Side-chain substitutions in a nanobody directed at a bacterial nucleotidyltransferase

The site on this bacterial nucleotidyltransferase posed a problem of mixed chemistry. Its largely helical surface placed small or nonpolar residues, such as alanine, leucine and proline, among glutamates and other polar groups. A nanobody (VHH) had to cover the nonpolar patches without leaving buried polar atoms short of partners. All structures and binding outcomes here were computed predictions, not experimental measurements.

Target sequence: MTARREAFAAAIARLSEVLKAPESDVSRDAAIQRFEFCFELAWKSIQERARDEGLDCQSPKACLRIAFKTSWIENEQGWLAMLEDRNRTSHTYDEDLAKAVFRRLPNYLPLLEALLNKLTP

Starting nanobody sequence: QVQLVESGGGLVQAGGSLRLSCAASGFTLSDYSTWWYRQAPGKEREWVAAINALTGEPWYADSVKGRFTISRDNAKNTVYLQMNSLKPEDTAVYYCNVLRVSPTLPARSYWGQGTQVTVSA

Computed backbone of the complex, before any changes:
């Protein structure tokens, strides 16, 4: 059991917890930060597994490509939307963007949990 | 002894319905996200429906939305998958899986043995 997989599981749980709360400025900001952390751990976990299987990826997009090709993830459209939202929140932040991203987060949870499941022996 | 047992599979004509059950013993099912995966001959295993332990939210793959309904009965420690409007493309072995996603406990995954669903034209 790798430390990154356990951090990923914990991050997903914390994102799920904040999404149960009523939407507010505070819970929305927390959810977006937790989502960004989940996404970072997701692609780093893919990178780690790829390395273990003799493959290499050095960016989120490259790692997602490997994960698609190896069937570790499905729903390419959903994962690319997730990458786009992570990039947007990391580079430009405003209230309307934050609200839009927040409302998409429940759709991203199953993608993140499915990847964790694939990575859990 | 931890065990997951699927039941309810069988042969059905296109347009028909089946209800799959996943009964857990040796642990409390409500503490885990429960996933239904399927695997058709020559294809990779794919998820079709899940119910999140922390939020209780159901999730569906696009291919089954509107036709399949997942539900959980905590008193019976059982999760169900109601499959309506079945198509030949739904033919597969259906697997019940549980995944613990916790901020404090290690990720843990258990799989059932699977139940065959065959949808004839």
């Amino acid at each position: 059991m790798t430390a990154r997989r356990e951090a990923f599981a914990a991050a997903i749980a914390r994102l799920s917890e904040v999404l149960k709360a009523p939407e507010s400025d505070v819970s929305r900001d927390a959810a977006i930060q937790r989502f960004e952390f989940c996404f970072e751990l997701a692609w780093k976990s893919i990178q780690e597994r790829a390395r273990d299987e003799g493959l290499d990826c050095q960016s989120p997009k490259a790692c997602l490509r490997i994960a698609f090709k190896t069937s570790w993830i499905e729903n390419e459209q959903g994962w690319l939307a997730m990458l786009e939202d992570r990039n947007r929140t990391s580079h430009t932040y405003d209230e309307d963007l934050a609200k839009a991203v927040f409302r998409r987060l429940p759709n991203y949870l199953p993608l993140l949990e499915a990847l964790l499941n694939k990575l859990t022996p | 002894q931890v065990q997951l047992v699927e039941s309810g599979g069988g042969l059905v004509q296109a347009g028909g319905s089946l209800r799959l059950s996943c009964a857990a013993s040796g642990f409390t099912l409500s503490d885990y996200s429960t996933w239904w995966y399927r695997q058709a001959p020559g294809k990779e295993r794919e998820w079709v429906a899940a119910i999140n332990a922390l939020t209780g939210e159901p999730w569906y793959a696009d291919s089954v939305k509107g036709r399949f309904t997942i539900s959980r009965d905590n008193a019976k420690n059982t999760v169900y998958l109601q499959m309506n409007s079945l198509k030949p493309e739904d033919t597969a072995v259906y697997y019940c899986n549980v995944l613990r996603v916790s901020p404090t406990l290690p990720a843990r995954s258990y799989w059932g043995q699977g139940t065959q669903v065959t949808v004839s034209a």

Residues were numbered sequentially along each chain, without an antibody numbering scheme. In the starting model, the nanobody's CDR3 lay across target A9, A13, L116 and T120, while its CDR2 reached S16, K20 and L109. Target E113 and N117 received hydrogen bonds from the binder. Each variant was made from the best design so far, termed the baseline, and compared with it.

(1) S33K replaced a CDR1 serine that hydrogen-bonded to target E113. The variant scored far below the starting design, which remained the baseline. No reliable binding pose emerged. Although lysine complements glutamate in charge, its long side chain probably did not fit a space suited to a short hydroxyl contact.

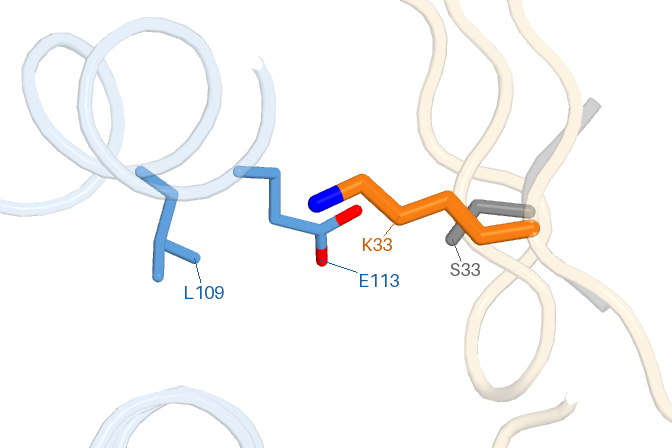
S33K overlaid on the baseline pose near target L109 and E113, with the old side chain gray, the new one orange and target residues blue. Throughout, dashed lines are the polar contacts of just the one model drawn; the text counts only contacts that most of the models share.

(2) S102T added a methyl group to a CDR3 serine that only grazed target A9, A10 and A13. This substitution was predicted to impair binding severely and was dropped. The complex could not be modelled with confidence. Such marginal contacts did not explain the loss, although branching next to the backbone may have disturbed the loop.

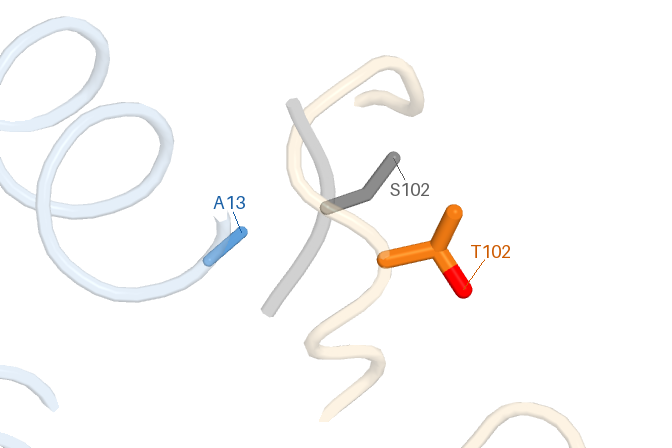
S102T overlaid on the baseline pose, beside target A13.

(3) L54I altered a CDR2 leucine that packed against target A13 and S16 and made a backbone hydrogen bond to K20. The calculation favored the variant, and it became the baseline. Isoleucine kept the packing and extended it to target E17, though the bond to K20 was absent from this model. Binder T55 moved from target K20 to S16, and binder E44 gained a hydrogen bond to target S71. The differently branched side chain may have fitted the helix surface more closely.

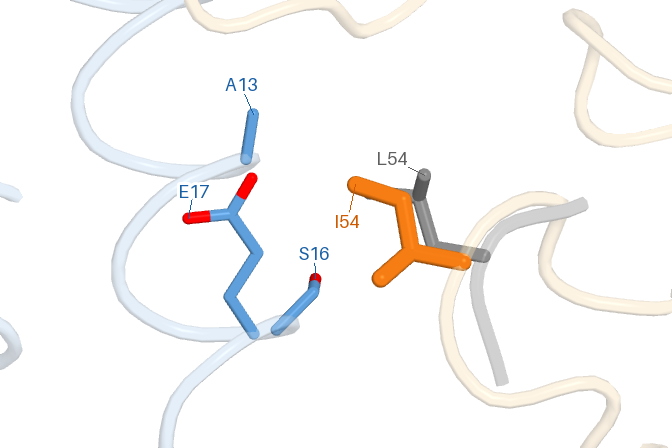
L54I with target A13, S16 and E17.

(4) L99V+P106A+R108I changed three CDR3 residues. Binder L99 had rested on target L116, N117 and T120, whereas binder P106 and R108 only brushed target E6 and T120, respectively. The combination was expected to reduce affinity sharply and was not kept. It gave no dependable pose. Shortening residue 99 could have left a gap, and losing proline could have loosened the loop, but the effects were not separable.

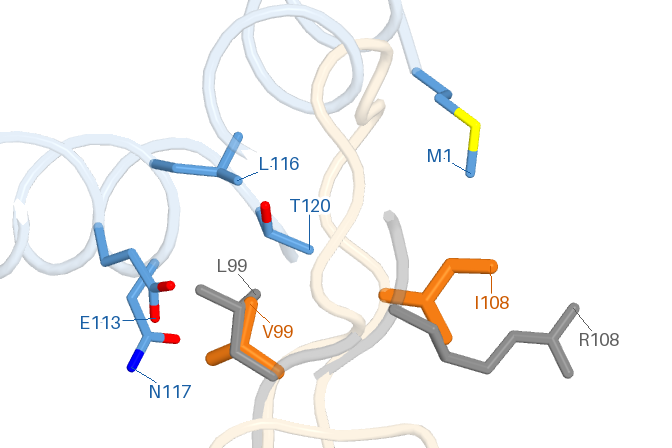
L99V and R108I overlaid on the baseline pose, with target M1, E113, L116, N117 and T120.

(5) I54L+T55N+L99Y restored the original leucine at binder position 54, where isoleucine touched target A13, S16 and E17. It also replaced the threonine against target S16 and the leucine against L116, N117 and T120. The calculation strongly disfavored this set, leaving the baseline unchanged. The binder's placement became uncertain. Since L54 had supported a pose in the starting design, T55N or a crowding tyrosine at 99 seemed the likelier cause.

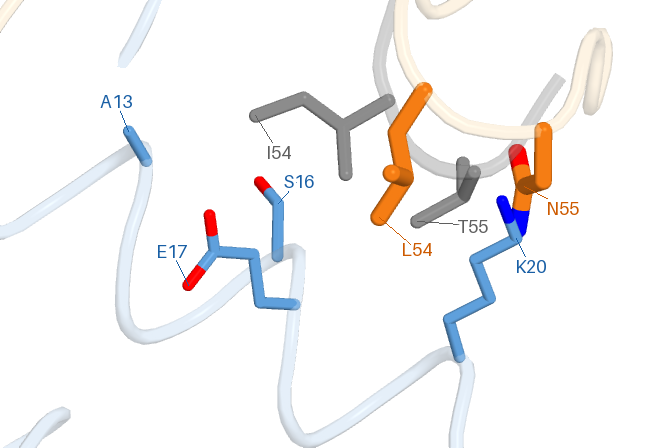
I54L and T55N overlaid on the baseline pose, with target A13, S16, E17 and K20.

(6) S109K lengthened a CDR3 residue that hydrogen-bonded to target N117 and packed against T120. It was predicted to improve binding and was carried forward. Lysine preserved those interactions and added hydrogen bonds to the backbone of target N117 and T120, while binder E44 lost its bond to target S71. The flexible amine probably reached carbonyl oxygens exposed at the end of the helix, which are natural partners for a positive group.

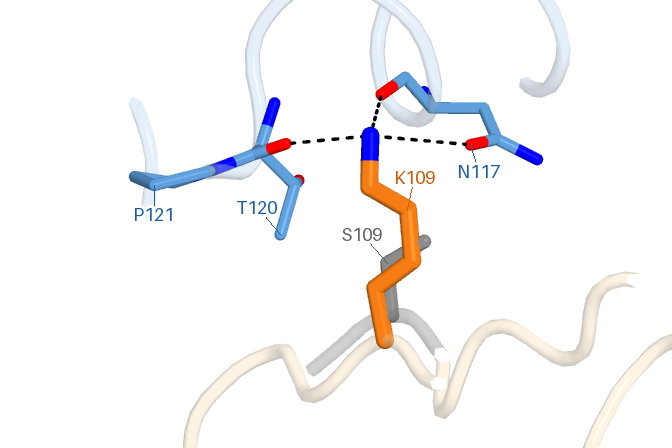
S109K with target N117, T120 and P121.

(7) L29I+N52P+A107V involved all three CDRs. Binder L29 had no persistent target contact, N52 hydrogen-bonded to target E113, and A107 made a backbone hydrogen bond to target E6. The variant scored above the baseline and replaced it. V107 retained the backbone bond and packed against target R5, E6, A9 and T120. I29 stayed clear of the target, and P52 only skimmed E113. Elsewhere, binder W47 gained contact with target P110, and binder T55 regained K20. The added valine packing offered a plausible explanation, as did stiffening of CDR2 by proline, but no substitution was tested alone.

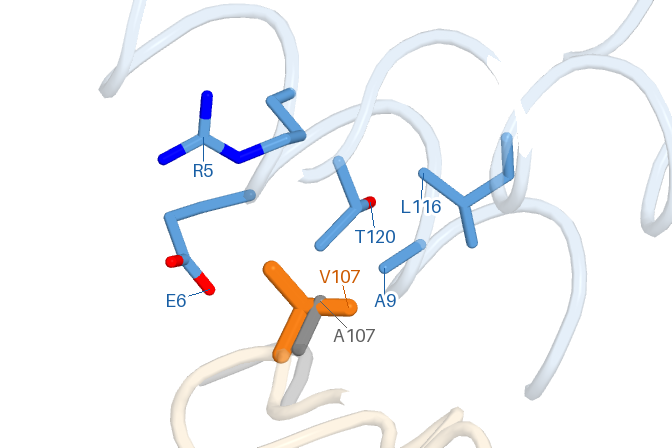
A107V with target R5, E6, A9, L116 and T120.

(8) P103V exchanged a CDR3 proline that lay against target A13. Predicted binding was essentially unchanged, so proline was retained. Valine covered the same alanine, although binder V107 lost contact with target A9. Either compact nonpolar side chain apparently sufficed here.

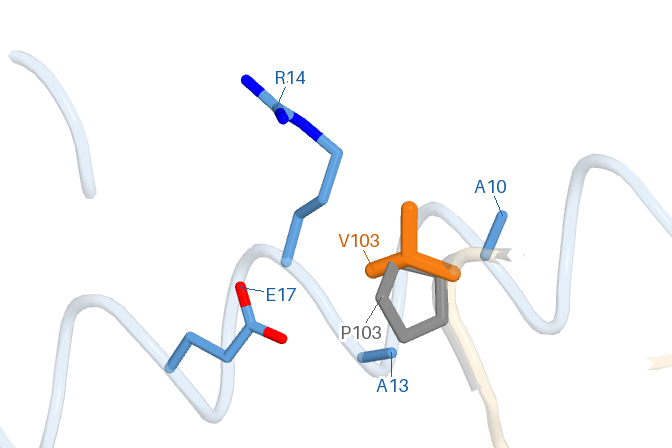
P103V with target A10, A13, R14 and E17.

(9) S33A+I54Y+V101L removed the hydroxyl bonded to target E113 and enlarged two packing residues. Binder I54 had contacted target A13, S16, E17 and K20, and binder V101 had touched A9, I12, A13 and E113. A large reduction in affinity was expected, and the variant was set aside. A33 scarcely reached E113, L101 packed against target I12, A13 and L116, and Y54 relocated to target P106 and L109. Binder W59 picked up target N75 and L111, while binder Y37 lost its bond to N117. The nanobody appeared to have shifted, perhaps through added bulk, the missing hydroxyl or both.

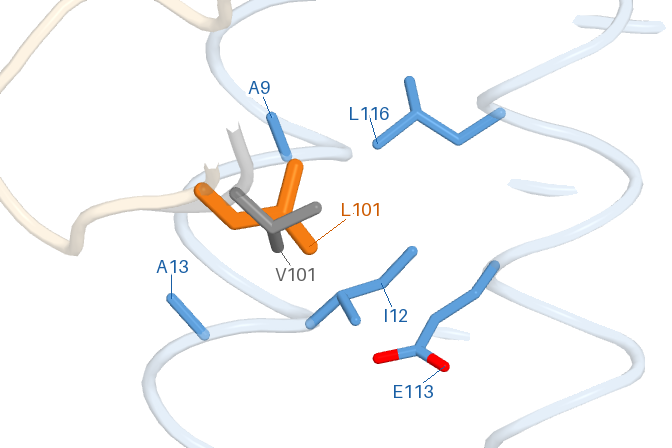
V101L with target A9, I12, A13, E113 and L116.

(10) L99I moved the branch point of the CDR3 leucine lying on target L116, N117 and T120. The variant scored about level with the baseline and was not adopted. Isoleucine kept L116 and N117 but lost T120. Binder Y37 also lost its bond to N117, and binder V107 its packing on target R5 and A9. An aliphatic residue of equal size seemed tolerable, though the contacts did not explain why these losses cost so little.

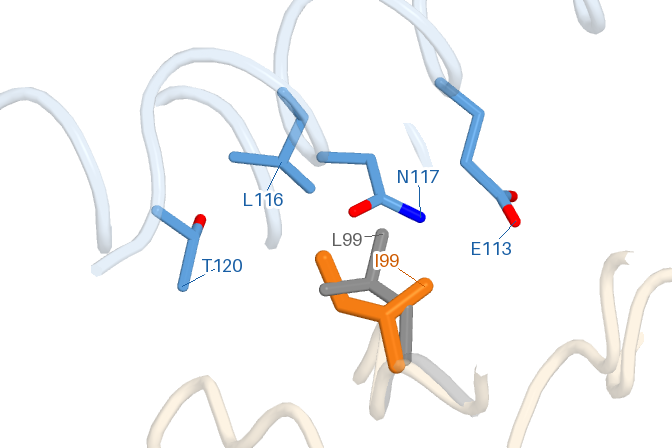
L99I with target E113, L116, N117 and T120.

(11) S102Y placed an aromatic ring at the CDR3 serine that lightly touched target A9, A10 and A13. It was heavily disfavored by the calculation and was discarded. Tyrosine made only glancing contact with A10 and A13. Binder I54 left target A13 and gained L19, binder W47 lost target P110, and binder Y37 lost its bond to N117. The ring may have altered the loop and displaced the binder without adding useful packing of its own.

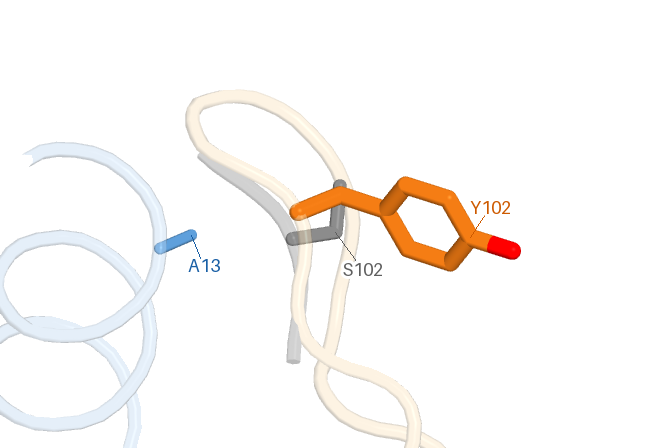
S102Y beside target A13.

(12) W35N+W59R+V107Y replaced the CDR1 tryptophan on target P110, E113 and A114 and the CDR2 tryptophan on L109, P110 and E113. It also enlarged the valine that contacted target R5, E6, A9 and T120. Binding was predicted to be greatly impaired, and the baseline stood. No credible pose was obtained. Removing the broad rings around target P110 was a likely cause, although crowding by tyrosine could have contributed.

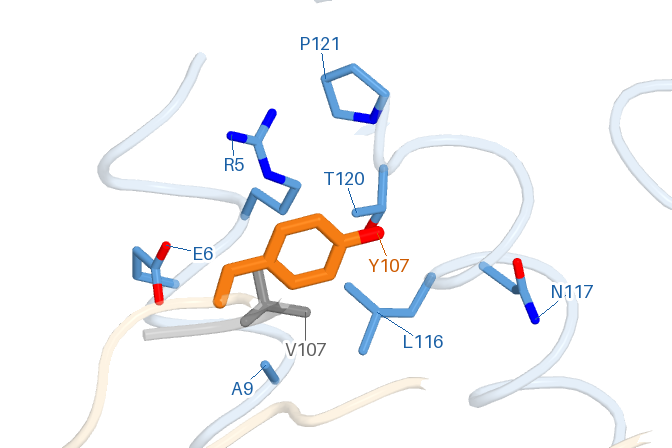
V107Y overlaid on the baseline pose, with target R5, E6, A9, L116, N117, T120 and P121.

(13) S102N introduced an amide at the serine bordering target A9, A10 and A13. The calculation showed no clear preference, and serine stayed. Asparagine made the same faint contacts. Together with the threonine and tyrosine variants, this suggested that the loop accepted a small polar residue unbranched at the beta carbon, but not beta branching or a large ring.

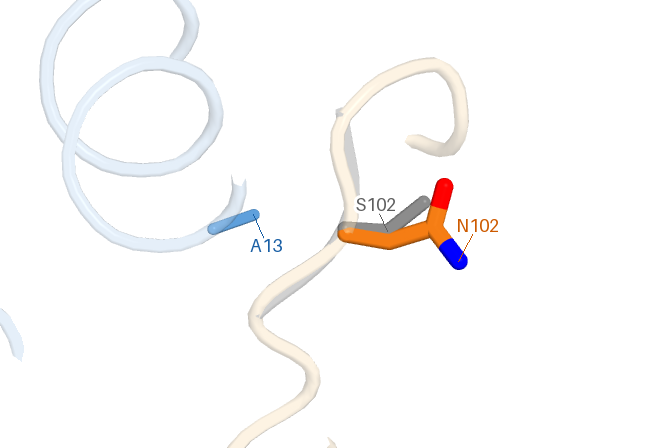
S102N beside target A13.

(14) S33R put a guanidinium group in place of the CDR1 hydroxyl bonded to target E113. The variant scored far below the baseline and was not retained. Arginine did pack against E113 and form a salt bridge with it. However, binder I54 lost target A13 and E17, and binder W47 lost target P110, despite new contacts from binder W35 to N117 and V101 to L116. As with lysine, accommodating a long side chain probably cost more than the charge pairing returned.

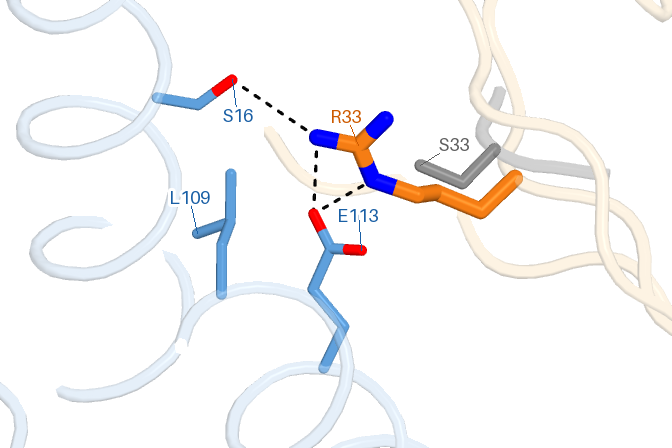
S33R with target S16, L109 and E113.

(15) S33K+T55H+P106R changed the binder serine bonded to target E113, the threonine against S16 and K20, and the proline just touching E6. These substitutions were expected to reduce affinity markedly and were left behind. The model settled on no trustworthy pose. S33K alone had done the same in an earlier background, so it may have been sufficient here, and little could be inferred about the other two.

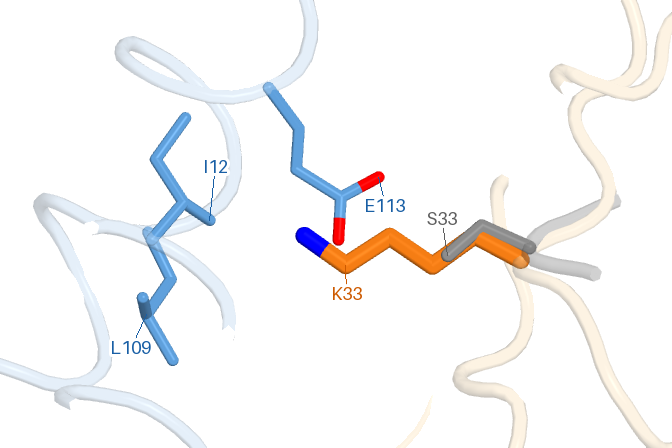
S33K overlaid on the baseline pose, with target I12, L109 and E113.

(16) I54A+N97R+P103H shortened the CDR2 isoleucine that contacted target A13, S16, E17 and K20. In CDR3, it replaced the asparagine hydrogen-bonded to target N117 and the proline on A13. The calculation strongly disfavored the combination, and the baseline was kept. The binding mode was left unresolved. Lost packing at 54 and crowding at 97 or 103 were all plausible, but could not be distinguished.

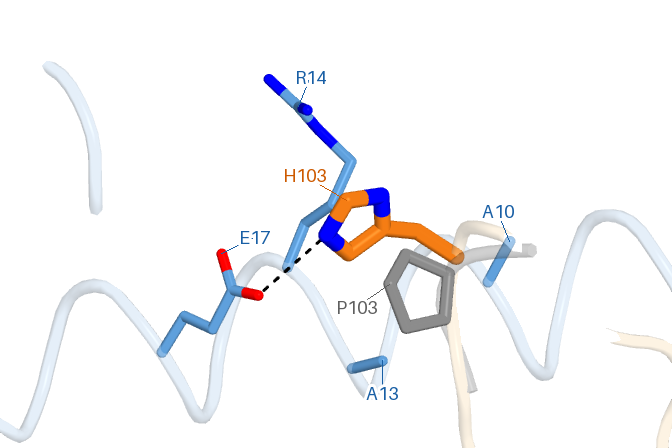
P103H with target A10, A13, R14 and E17.

The best design overall was variant 7, which carried L29I+N52P+L54I+A107V+S109K relative to the start. It scored far above the starting nanobody, and its interface was predicted with confidence.

Final nanobody sequence: QVQLVESGGGLVQAGGSLRLSCAASGFTISDYSTWWYRQAPGKEREWVAAIPAITGEPWYADSVKGRFTISRDNAKNTVYLQMNSLKPEDTAVYYCNVLRVSPTLPVRKYWGQGTQVTVSA

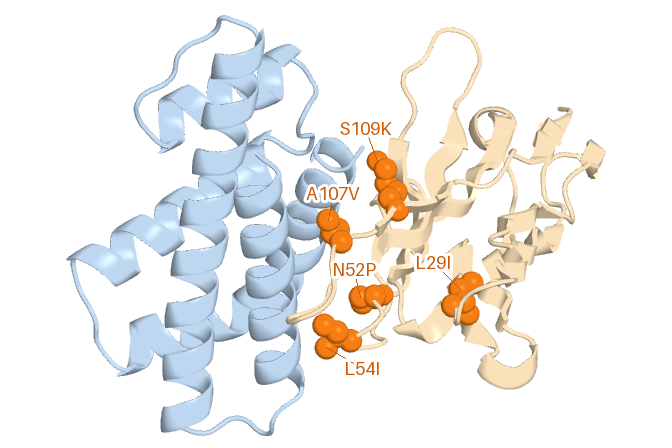
The final complex, with the target pale blue, the binder pale orange and side chains differing from the start shown as orange spheres.

For this target, the predictions favored compact aliphatic side chains along the helices. These were isoleucine at binder position 54, leucine or isoleucine at 99, and proline or valine at 103. The best model also had valines at 101 and 107 around target A9, and binder W35, W47 and W59 around target P110, though none of these was tested singly. Among polar contacts, the calculations favored a short serine at binder position 33 for target E113 and a long lysine at 109 for the backbone of target N117 and T120. Binder Y37 and N97 also hydrogen-bonded to N117.

The predictions argued against long cationic residues at binder position 33, despite the nearby glutamate, and against threonine or tyrosine at 102, where serine or asparagine served. Combinations that removed W35 and W59 or changed the size of residues 54, 99 or 101 were also disfavored, although the responsible substitutions were not isolated.